The target is a periplasmic heavy metal sensor from Telmatospirillum, or possibly one domain of it.

Target sequence: MVRQQFVAATRRMREMRAPPRRRNSVRSILLAVSLGLNLFLAGWEVTQHFGPSPYSKPHPAPETVAEAIANSLPAGDADILRKAFVEKRPALQEAREEYLNELARLRSIITTEPFDRDAFDASMSRMRATRQTERLLFGDTMRDVIPRLSPQGRQAFVAAHMGGRS

Starting nanobody, numbered sequentially along the chain like the target: QVQLQESGGGLVQAGGSLRLSCKASGIIDTIRRMTWYRQAPGKERELVALITRDGITATVDSVKGRFTISRDNVQNTVYLEMNNLKPEDTAVYYCNAVSSADRGDYWGQGTQVTVSS

Structure prediction before any mutation:
């Protein structure tokens, strides 16, 4: 249990540290995009963790987040993004099903007497694992998509989802 | 029940290559996803790459383009092909399988990868 809280905090700090520059141009751009994506995803998880009772309702599916991003892009760019996420849909749906099943188990563990600490710890670990899976699938897809967007699409993405700088 | 056996780790110089294997046995028809994790000394375990039953793959940014995950369905083995290895890749690499049939996931014992500069 403590390890997973530490992992989340360490992941955030690690993603905020820029790696050493090796080249002045292309590497700097790619590192900045990767850092921004990781900060976006970390902020999303923090909102789910610290928002209204995360144990009372599930966090939004990655496909819901992807659709919100697509709606902020020019139409051709939105199509590119949507098609990429359609390819990942079976894996995303599988991870979502695992998360929802584990959430139901967690609710049962919390309300069943006597309280089973080992089952609780295992369920929390499994929930975190399904979140890591969703983050990887989402981030990998975005990493493949962003270079394929038009210059205008990339500017719209940054403006809408990375703090409004363009 | 599922049993996982990793192999293929070792000592290699920076820039070199290794191929890790994870052989699955037991009731493997219910495996939905297999994942490679790694844990460096003093660090938390981190996800590296995954492959789903349908063949969808994903890898983390730090290894994209250098590591490739693949599967041999005849031998029930998942591979992690690691190229252009760096000292930062030094870790124990763990194979993980997620089953559709139960709450648990399954872990191998881990295989050490050491990359010297």
């Amino acid at each position: 249990m403590v390890r997973q809280q530490f992992v989340a905090a360490t992941r955030r700090m690690r993603e905020m540290r820029a790696p050493p520059r090796r080249r002045n141009s292309v590497r700097s751009i790619l590192l900045a995009v990767s850092l921004g994506l990781n900060l976006f995803l970390a902020g999303w998880e923090v909102t789910q963790h610290f928002g209204p009772s995360p144990y009372s309702k599930p966090h939004p599916a990655p496909e819901t987040v992807a659709e919100a991003i697509a709606n902020s892009l020019p139409a051709g760019d939105a199509d590119i993004l949507r098609k990429a996420f359609v390819e990942k849909r079976p894996a995303l749906q599988e991870a979502r099903e695992e998360y929802l099943n584990e959430l139901a188990r967690l609710r049962s563990i919390i309300t069943t007497e006597p309280f089973d600490r080992d089952a609780f710890d295992a369920s929390m670990s499994r929930m975190r694992a399904t979140r890591q899976t969703e983050r990887l699938l989402f981030g990998d897809t975005m990493r493949d998509v962003i270079p394929r967007l038009s210059p205008q699409g990339r500017q719209a993405f940054v403006a809408a989802h990375m703090g409004g700088r363009s | 029940q599922v049993q996982l056996q990793e192999s293929g780790g070792g000592l290699v110089q920076a820039g070199g290559s290794l191929r890790l294997s994870c052989k699955a046995s037991g009731i493997i028809d219910t495996i939905r996803r297999m994942t490679w994790y790694r844990q460096a000394p003093g660090k938390e375990r981190e996800l590296v790459a995954l492959i789903t039953r349908d063949g969808i793959t994903a890898t983390v940014d730090s290894v994209k383009g250098r590591f490739t995950i693949s599967r041999d369905n005849v031998q029930n083995t998942v591979y992690l092909e690691m190229n252009n290895l760096k000292p930062e890749d030094t870790a124990v690499y763990y194979c993980n399988a997620v089953s559709s049939a139960d709450r648990g996931d399954y872990w191998g014992q881990g295989t050490q990868v050491t990359v010297s500069s």

All structures and binding changes described here are computed predictions, not measurements.

The first step looks at R103F/G104D, in the binder's CDR3, and the predicted call is enhanced binding. R103 sat close to the target's R105, one positive charge beside another, while G104 made no steady contact. Now F103 lies against the target's E97, E98 and N101, and D104 forms a salt bridge with R105. The binder's V98 also reaches target E98, and its D102 gains a backbone hydrogen bond to R105, although its L50 leaves target L137. Trading repulsion for attraction plausibly helps, as may the ring's broad surface, but the two contributions cannot be separated. This variant becomes the parent sequence.

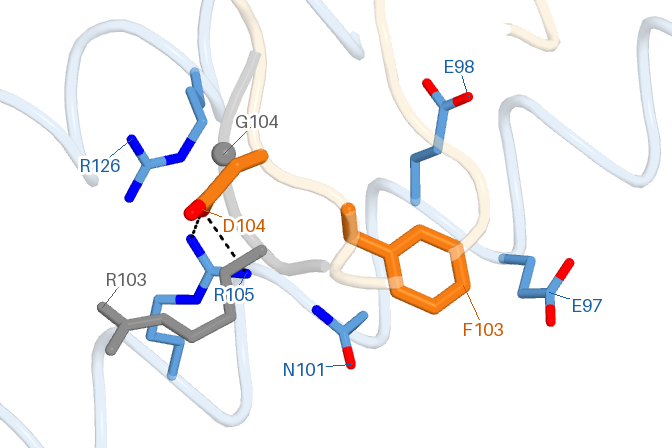
R103F/G104D near target E97, E98, N101, R105 and R126, with the old binder laid onto the new pose, old side chains in gray, new ones in orange and target residues in blue. Only one of the repeated predictions is pictured each time, with dashes for its possible hydrogen bonds; some don't hold up in repeat predictions, and the text doesn't count them.

From what the model says, D102N likely has no real effect on binding. The CDR3 aspartate makes a backbone hydrogen bond to the target's R105, and asparagine keeps it while adding one to N101. Such bonds need no charged side chain, which may explain why the amide is tolerated. The parent sequence keeps D102.

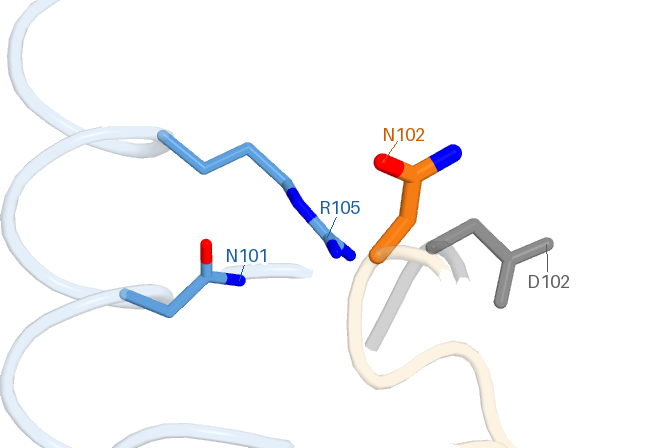
D102N beside target N101 and R105, with the old binder laid onto the new pose.

For A58Q, in CDR2, the predicted binding outlook is strongly negative. The binder's alanine rests against the target's L136 and D140, but with glutamine the model cannot place the binder reliably, so there are no new contacts to interpret. The likely difficulty is that a longer, polar side chain does not fit where a methyl group sat. The change is dropped.

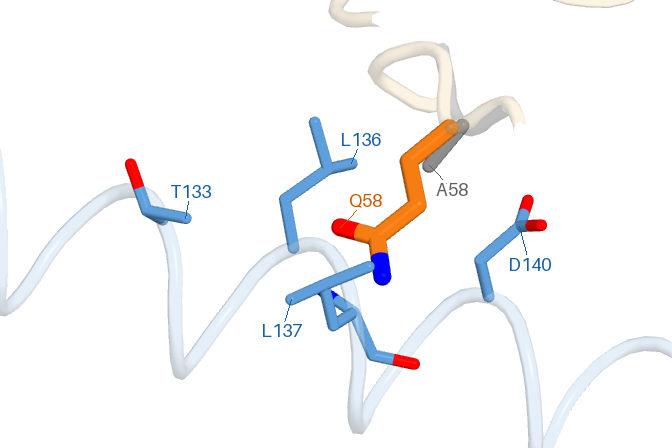
A58Q among target T133, L136, L137 and D140, with the variant laid onto the earlier design's pose.

Against the parent sequence, A58W is predicted to bind far more weakly. The alanine's contacts with target L136 and D140 again give way to an uncertain placement. Tryptophan could in principle suit a leucine neighbor, so the similar result for an amide and an aromatic ring points to size more than polarity. A58 stays.

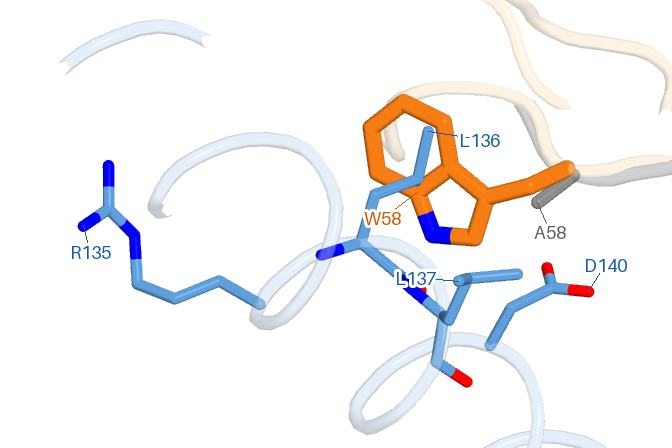
A58W near target R135, L136, L137 and D140, with the variant laid onto the earlier design's pose.

Once R32W is in the sequence, predicted affinity is essentially unchanged. This CDR1 arginine forms salt bridges with the target's E97 and E98, hydrogen-bonds to the backbone of E94, and lies along E94 and E98. Tryptophan gives up the polar bonds but covers the same glutamates, and the binder's F103 gains a backbone hydrogen bond to target R105. Glutamate has a nonpolar stem beneath its charged tip, so broad coverage can apparently stand in for charge pairing here. With no clear gain, R32 is retained.

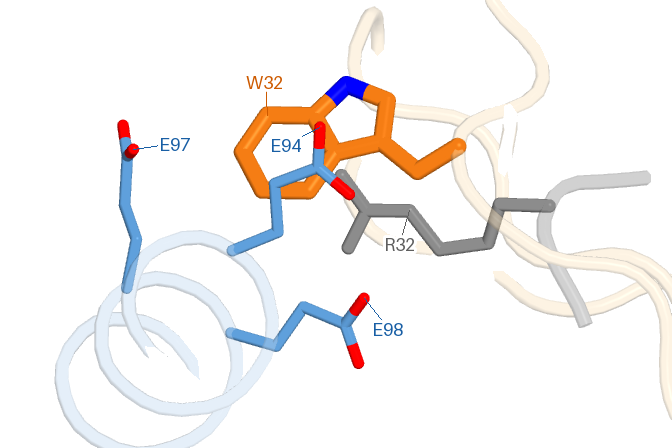
R32W against target E94, E97 and E98.

Of the parent sequence and the I56V/D104I variant, the better predicted binder is the parent, by a wide margin. In CDR2, valine touches the target's K88 and A91 just as isoleucine did. In CDR3, I104 loses the aspartate's salt bridge to target R105 and finds no steady partner. The binder shifts, and its V98 leaves target E98. The missing salt bridge is the more obvious suspect, though a cost from the shorter valine cannot be excluded. Neither change is kept.

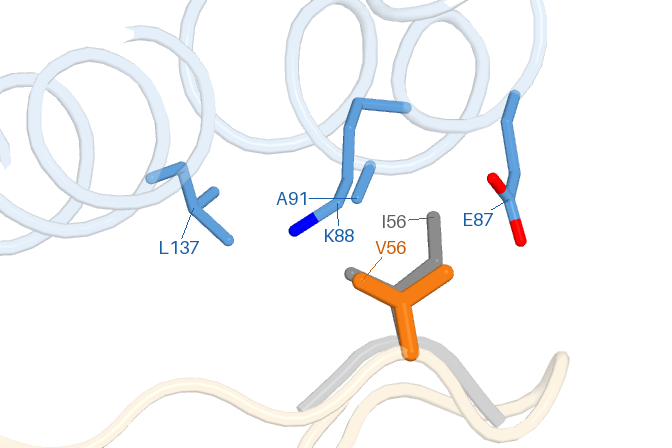
I56V near target E87, K88, A91 and L137, with the old binder laid onto the new pose.

The next step tests R32K, and the prediction is reduced binding. Lysine preserves the positive charge, yet it touches only the target's E94, losing the salt bridges to E97 and E98 and the hydrogen bond to the E94 backbone. Arginine and tryptophan both end in broad, flat groups that span this patch, whereas lysine ends in a small amine. Coverage therefore seems to matter more than charge alone, and the parent sequence stands.

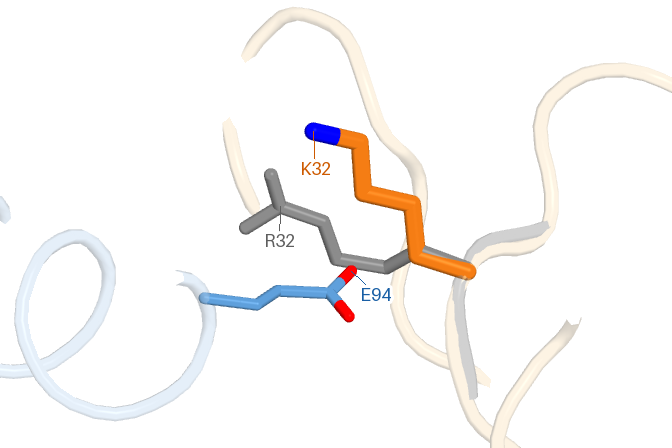
R32K beside target E94, with the old binder laid onto the new pose.

According to the model, R32K/Y106T likely diminishes binding greatly. This time K32 touches the target's E94 and E98 and forms a salt bridge with E98, but still misses E97. Position 106, in CDR3, has no steady target contact as either tyrosine or threonine. Nevertheless, the binder's V98 loses target E98, its D102 loses the backbone bond to R105, and its F103 loses E97. Since the penalty exceeds that of R32K alone, Y106 may help hold the loop in shape. Both changes are discarded.

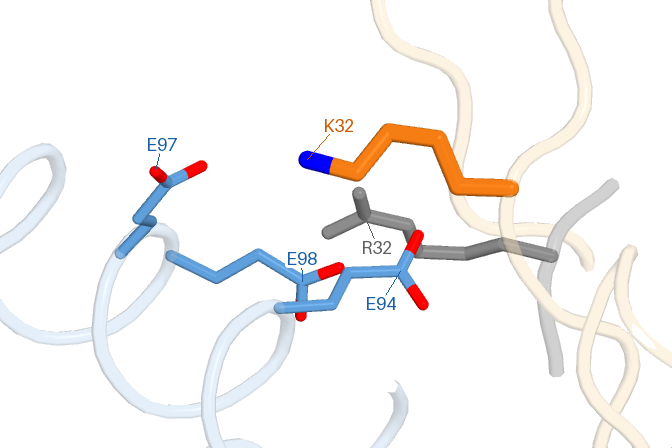
R32K with target E94, E97 and E98.

The computed outlook for R33Y is sharply negative. This CDR1 arginine makes a salt bridge with the target's E98 and leans against T133. With tyrosine, no dependable binding arrangement emerges. A neutral ring cannot reproduce the ion pair and may be too rigid for the space, so R33 remains.

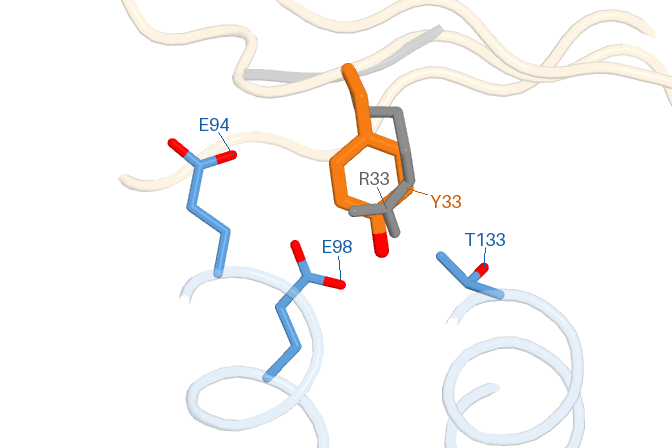
R33Y near target E94, E98 and T133, with the variant laid onto the earlier design's pose.

Compared with the parent sequence, R33H is also predicted to be much weaker. The model again fails to settle on a position for the binder. Histidine is shorter than arginine and mostly uncharged at neutral pH, so it probably cannot pair with target E98 while reaching T133. Unlike its neighbor at 32, position 33 accepts neither ring offered to it, and the change is set aside.

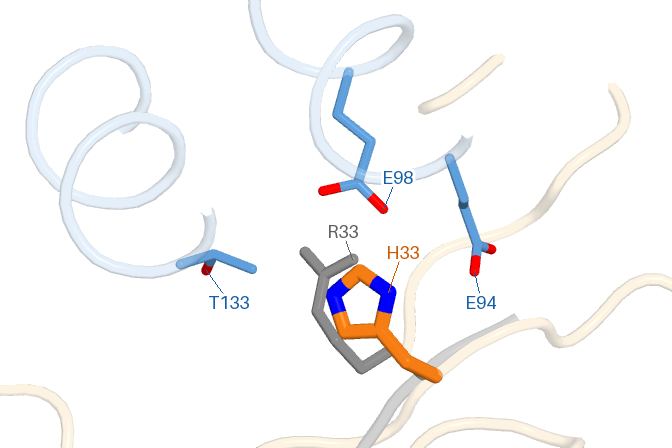
R33H near target E94, E98 and T133.

With I56R in place, expected affinity is far lower. The isoleucine touched the target's K88 and A91. Arginine keeps K88, contacts E87 and hydrogen-bonds to its backbone, but loses A91. The binder shifts, separating its L50 from target L136 and its A58 from D140. A long, positive side chain may sit poorly beside K88 and leave the small, nonpolar A91 uncovered. The parent sequence keeps I56.

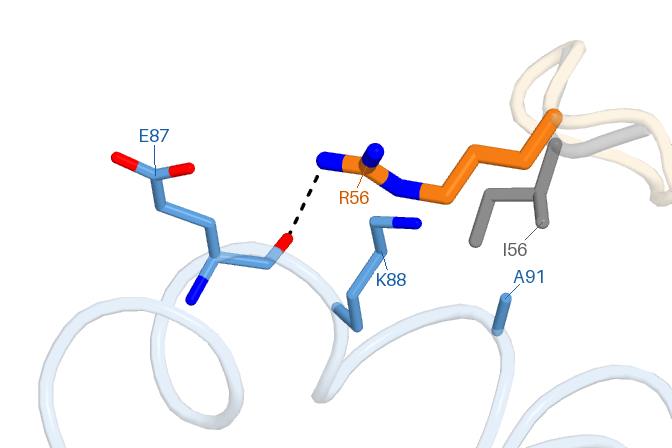
I56R with target E87, K88 and A91, the old binder laid onto the new pose.

Between the parent sequence and L50F/F103I, the model favors the parent. In CDR2, F50 extends the leucine's contact with target L136 to T133 and L137. In CDR3, I103 abandons the target's E97, E98 and N101 and touches R105 instead. As the binder shifts, its D104 gains a salt bridge to target R126, but its R32 loses the bridge to E97, its A58 leaves D140 and its V98 leaves E98. The weakened hold on the glutamates may outweigh the gains, although neither change can be blamed alone. The pair is not carried forward.

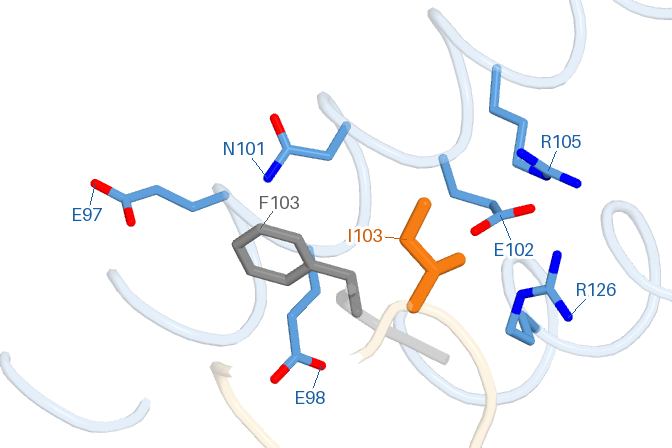
F103I near target E97, E98, N101, E102, R105 and R126.

The following step examines the binder's D105E, for which the predicted call is weaker binding. This CDR3 aspartate lies against the target's R126, whereas glutamate only grazes it. The neighboring D104 also loses its salt bridge to target R105, and the binder's V98 loses target E98. Because the charge is the same, the extra methylene group probably disturbs how the loop sits. D105 stays.

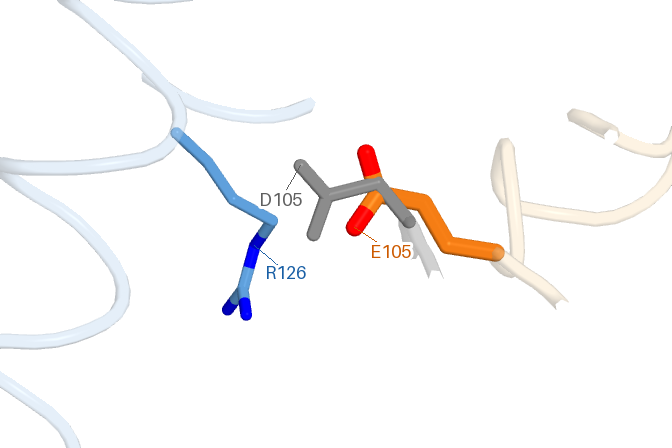
D105E beside target R126.

By the model's account, T57V likely leaves binding about the same. Threonine and valine are similar in shape, and at this CDR2 position each only brushes the target's K88 and D140, so the hydroxyl seems dispensable. The binder's D104 gains a salt bridge to target R126, without evident benefit. The parent sequence is unchanged.

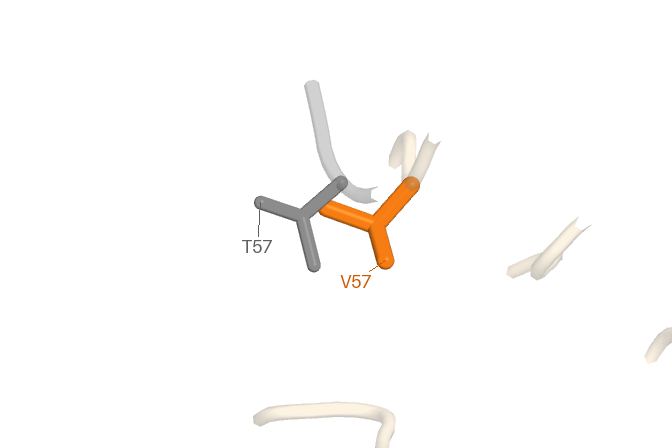
T57V, with no target residue close enough to be drawn.

For R33L/D105L, the modelled outlook is strongly negative. The changes remove the side chain that pairs with target E98 and touches T133, along with the one that meets target R126, and the binder's placement becomes unreliable. Leucine complements neither charged partner. The earlier results at position 33 suggest that losing arginine could be enough, but its share is not isolated here. Both changes are dropped.

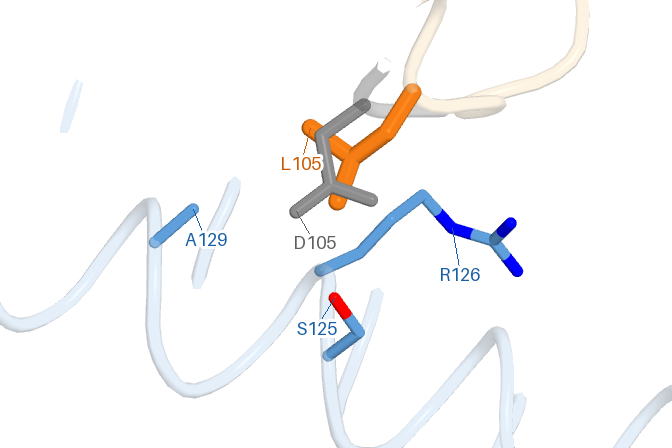
D105L near target S125, R126 and A129.

Set against the parent sequence, I56H is predicted to bind more strongly. Histidine keeps the isoleucine's contacts with target K88 and A91 and adds a hydrogen bond to the backbone of E87. The binder shifts, gaining backbone hydrogen bonds from its R33 and R53 to target E94 and from its F103 to R105. In exchange, its L50 leaves target L136, its A58 leaves D140 and its F103 leaves E97. Arginine also reached E87 and gave up L136 and D140, so these features do not distinguish the two. Histidine's advantage may be that a compact, largely neutral ring makes the bond while staying against A91. This variant becomes the parent sequence.

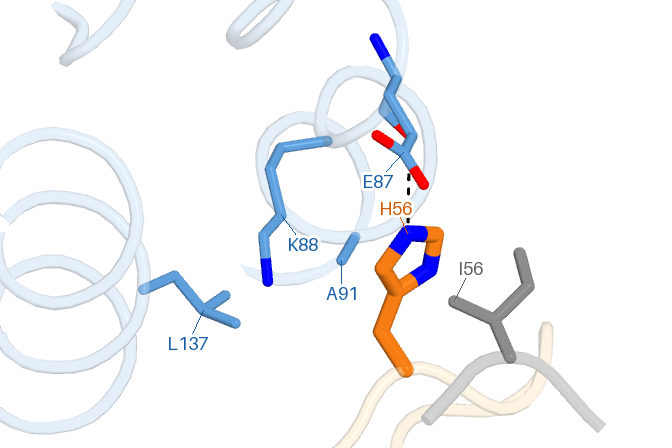
I56H near target E87, K88, A91 and L137, with the old binder laid onto the new pose.

Once D102N is added to this new parent sequence, predicted affinity is higher. The aspartate's backbone hydrogen bond to target R105 disappears, and asparagine only skims N101 and R105. Elsewhere, the binder's T52 gains contact with target E94 and its F103 recovers E97. The local contacts do not explain the improvement, which may come from a subtle resettling of the binder. The same change was neutral before I56H, so its value appears to depend on its background. It is kept.

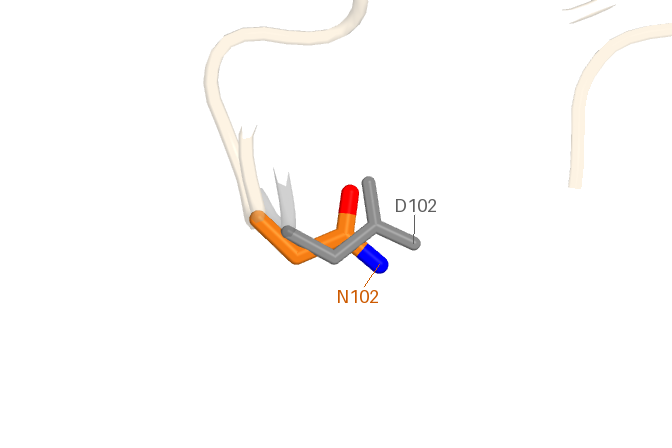
D102N, with no target residue near enough to be drawn.

The best design overall carries I56H/D102N/R103F/G104D and is predicted to bind far better than the starting nanobody, with a confidently modelled interface.

Final sequence: QVQLQESGGGLVQAGGSLRLSCKASGIIDTIRRMTWYRQAPGKERELVALITRDGHTATVDSVKGRFTISRDNVQNTVYLEMNNLKPEDTAVYYCNAVSSANFDDYWGQGTQVTVSS

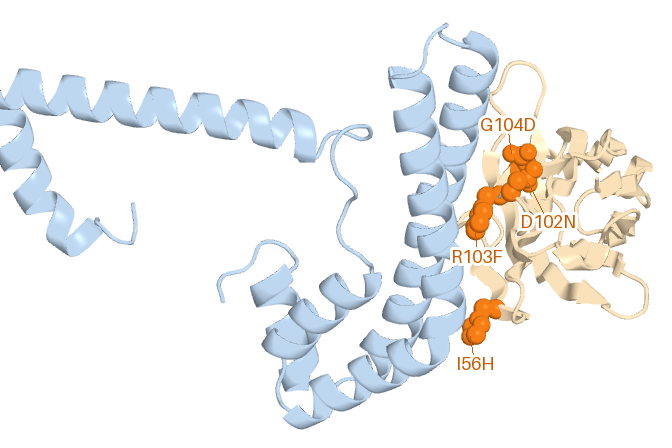
The whole final complex, with the target in pale blue, the binder in pale orange and side chains that differ from the start as orange spheres.

The predictions favor a binder that covers the target's helical patch of E94, E97 and E98 and offers acidic side chains to the arginines nearby. On the binder, position 33 calls for arginine, which pairs with target E98 and reaches T133. Position 32 needs breadth, supplied by arginine or tryptophan. In CDR3, the favored combination is an aromatic F103 over target E97, E98 and N101, with D104 facing R105 and the short, acidic D105 facing R126. In CDR2, histidine suits position 56 beside target E87, K88 and A91, and in its presence asparagine is preferred at 102. Position 58 should stay small against target L136. The framework adds nonpolar contacts from L47 and V60 to the same leucine, and salt bridges from D61 to target R143 and K64 to target D140, though none of these positions was varied.

The predictions argue against bulk at 58, replacement of R33, lysine at 32, arginine at 56 and a longer acid at 105. They also suggest caution in removing the charge at 104 or replacing Y106, which may support CDR3 without steadily touching the target.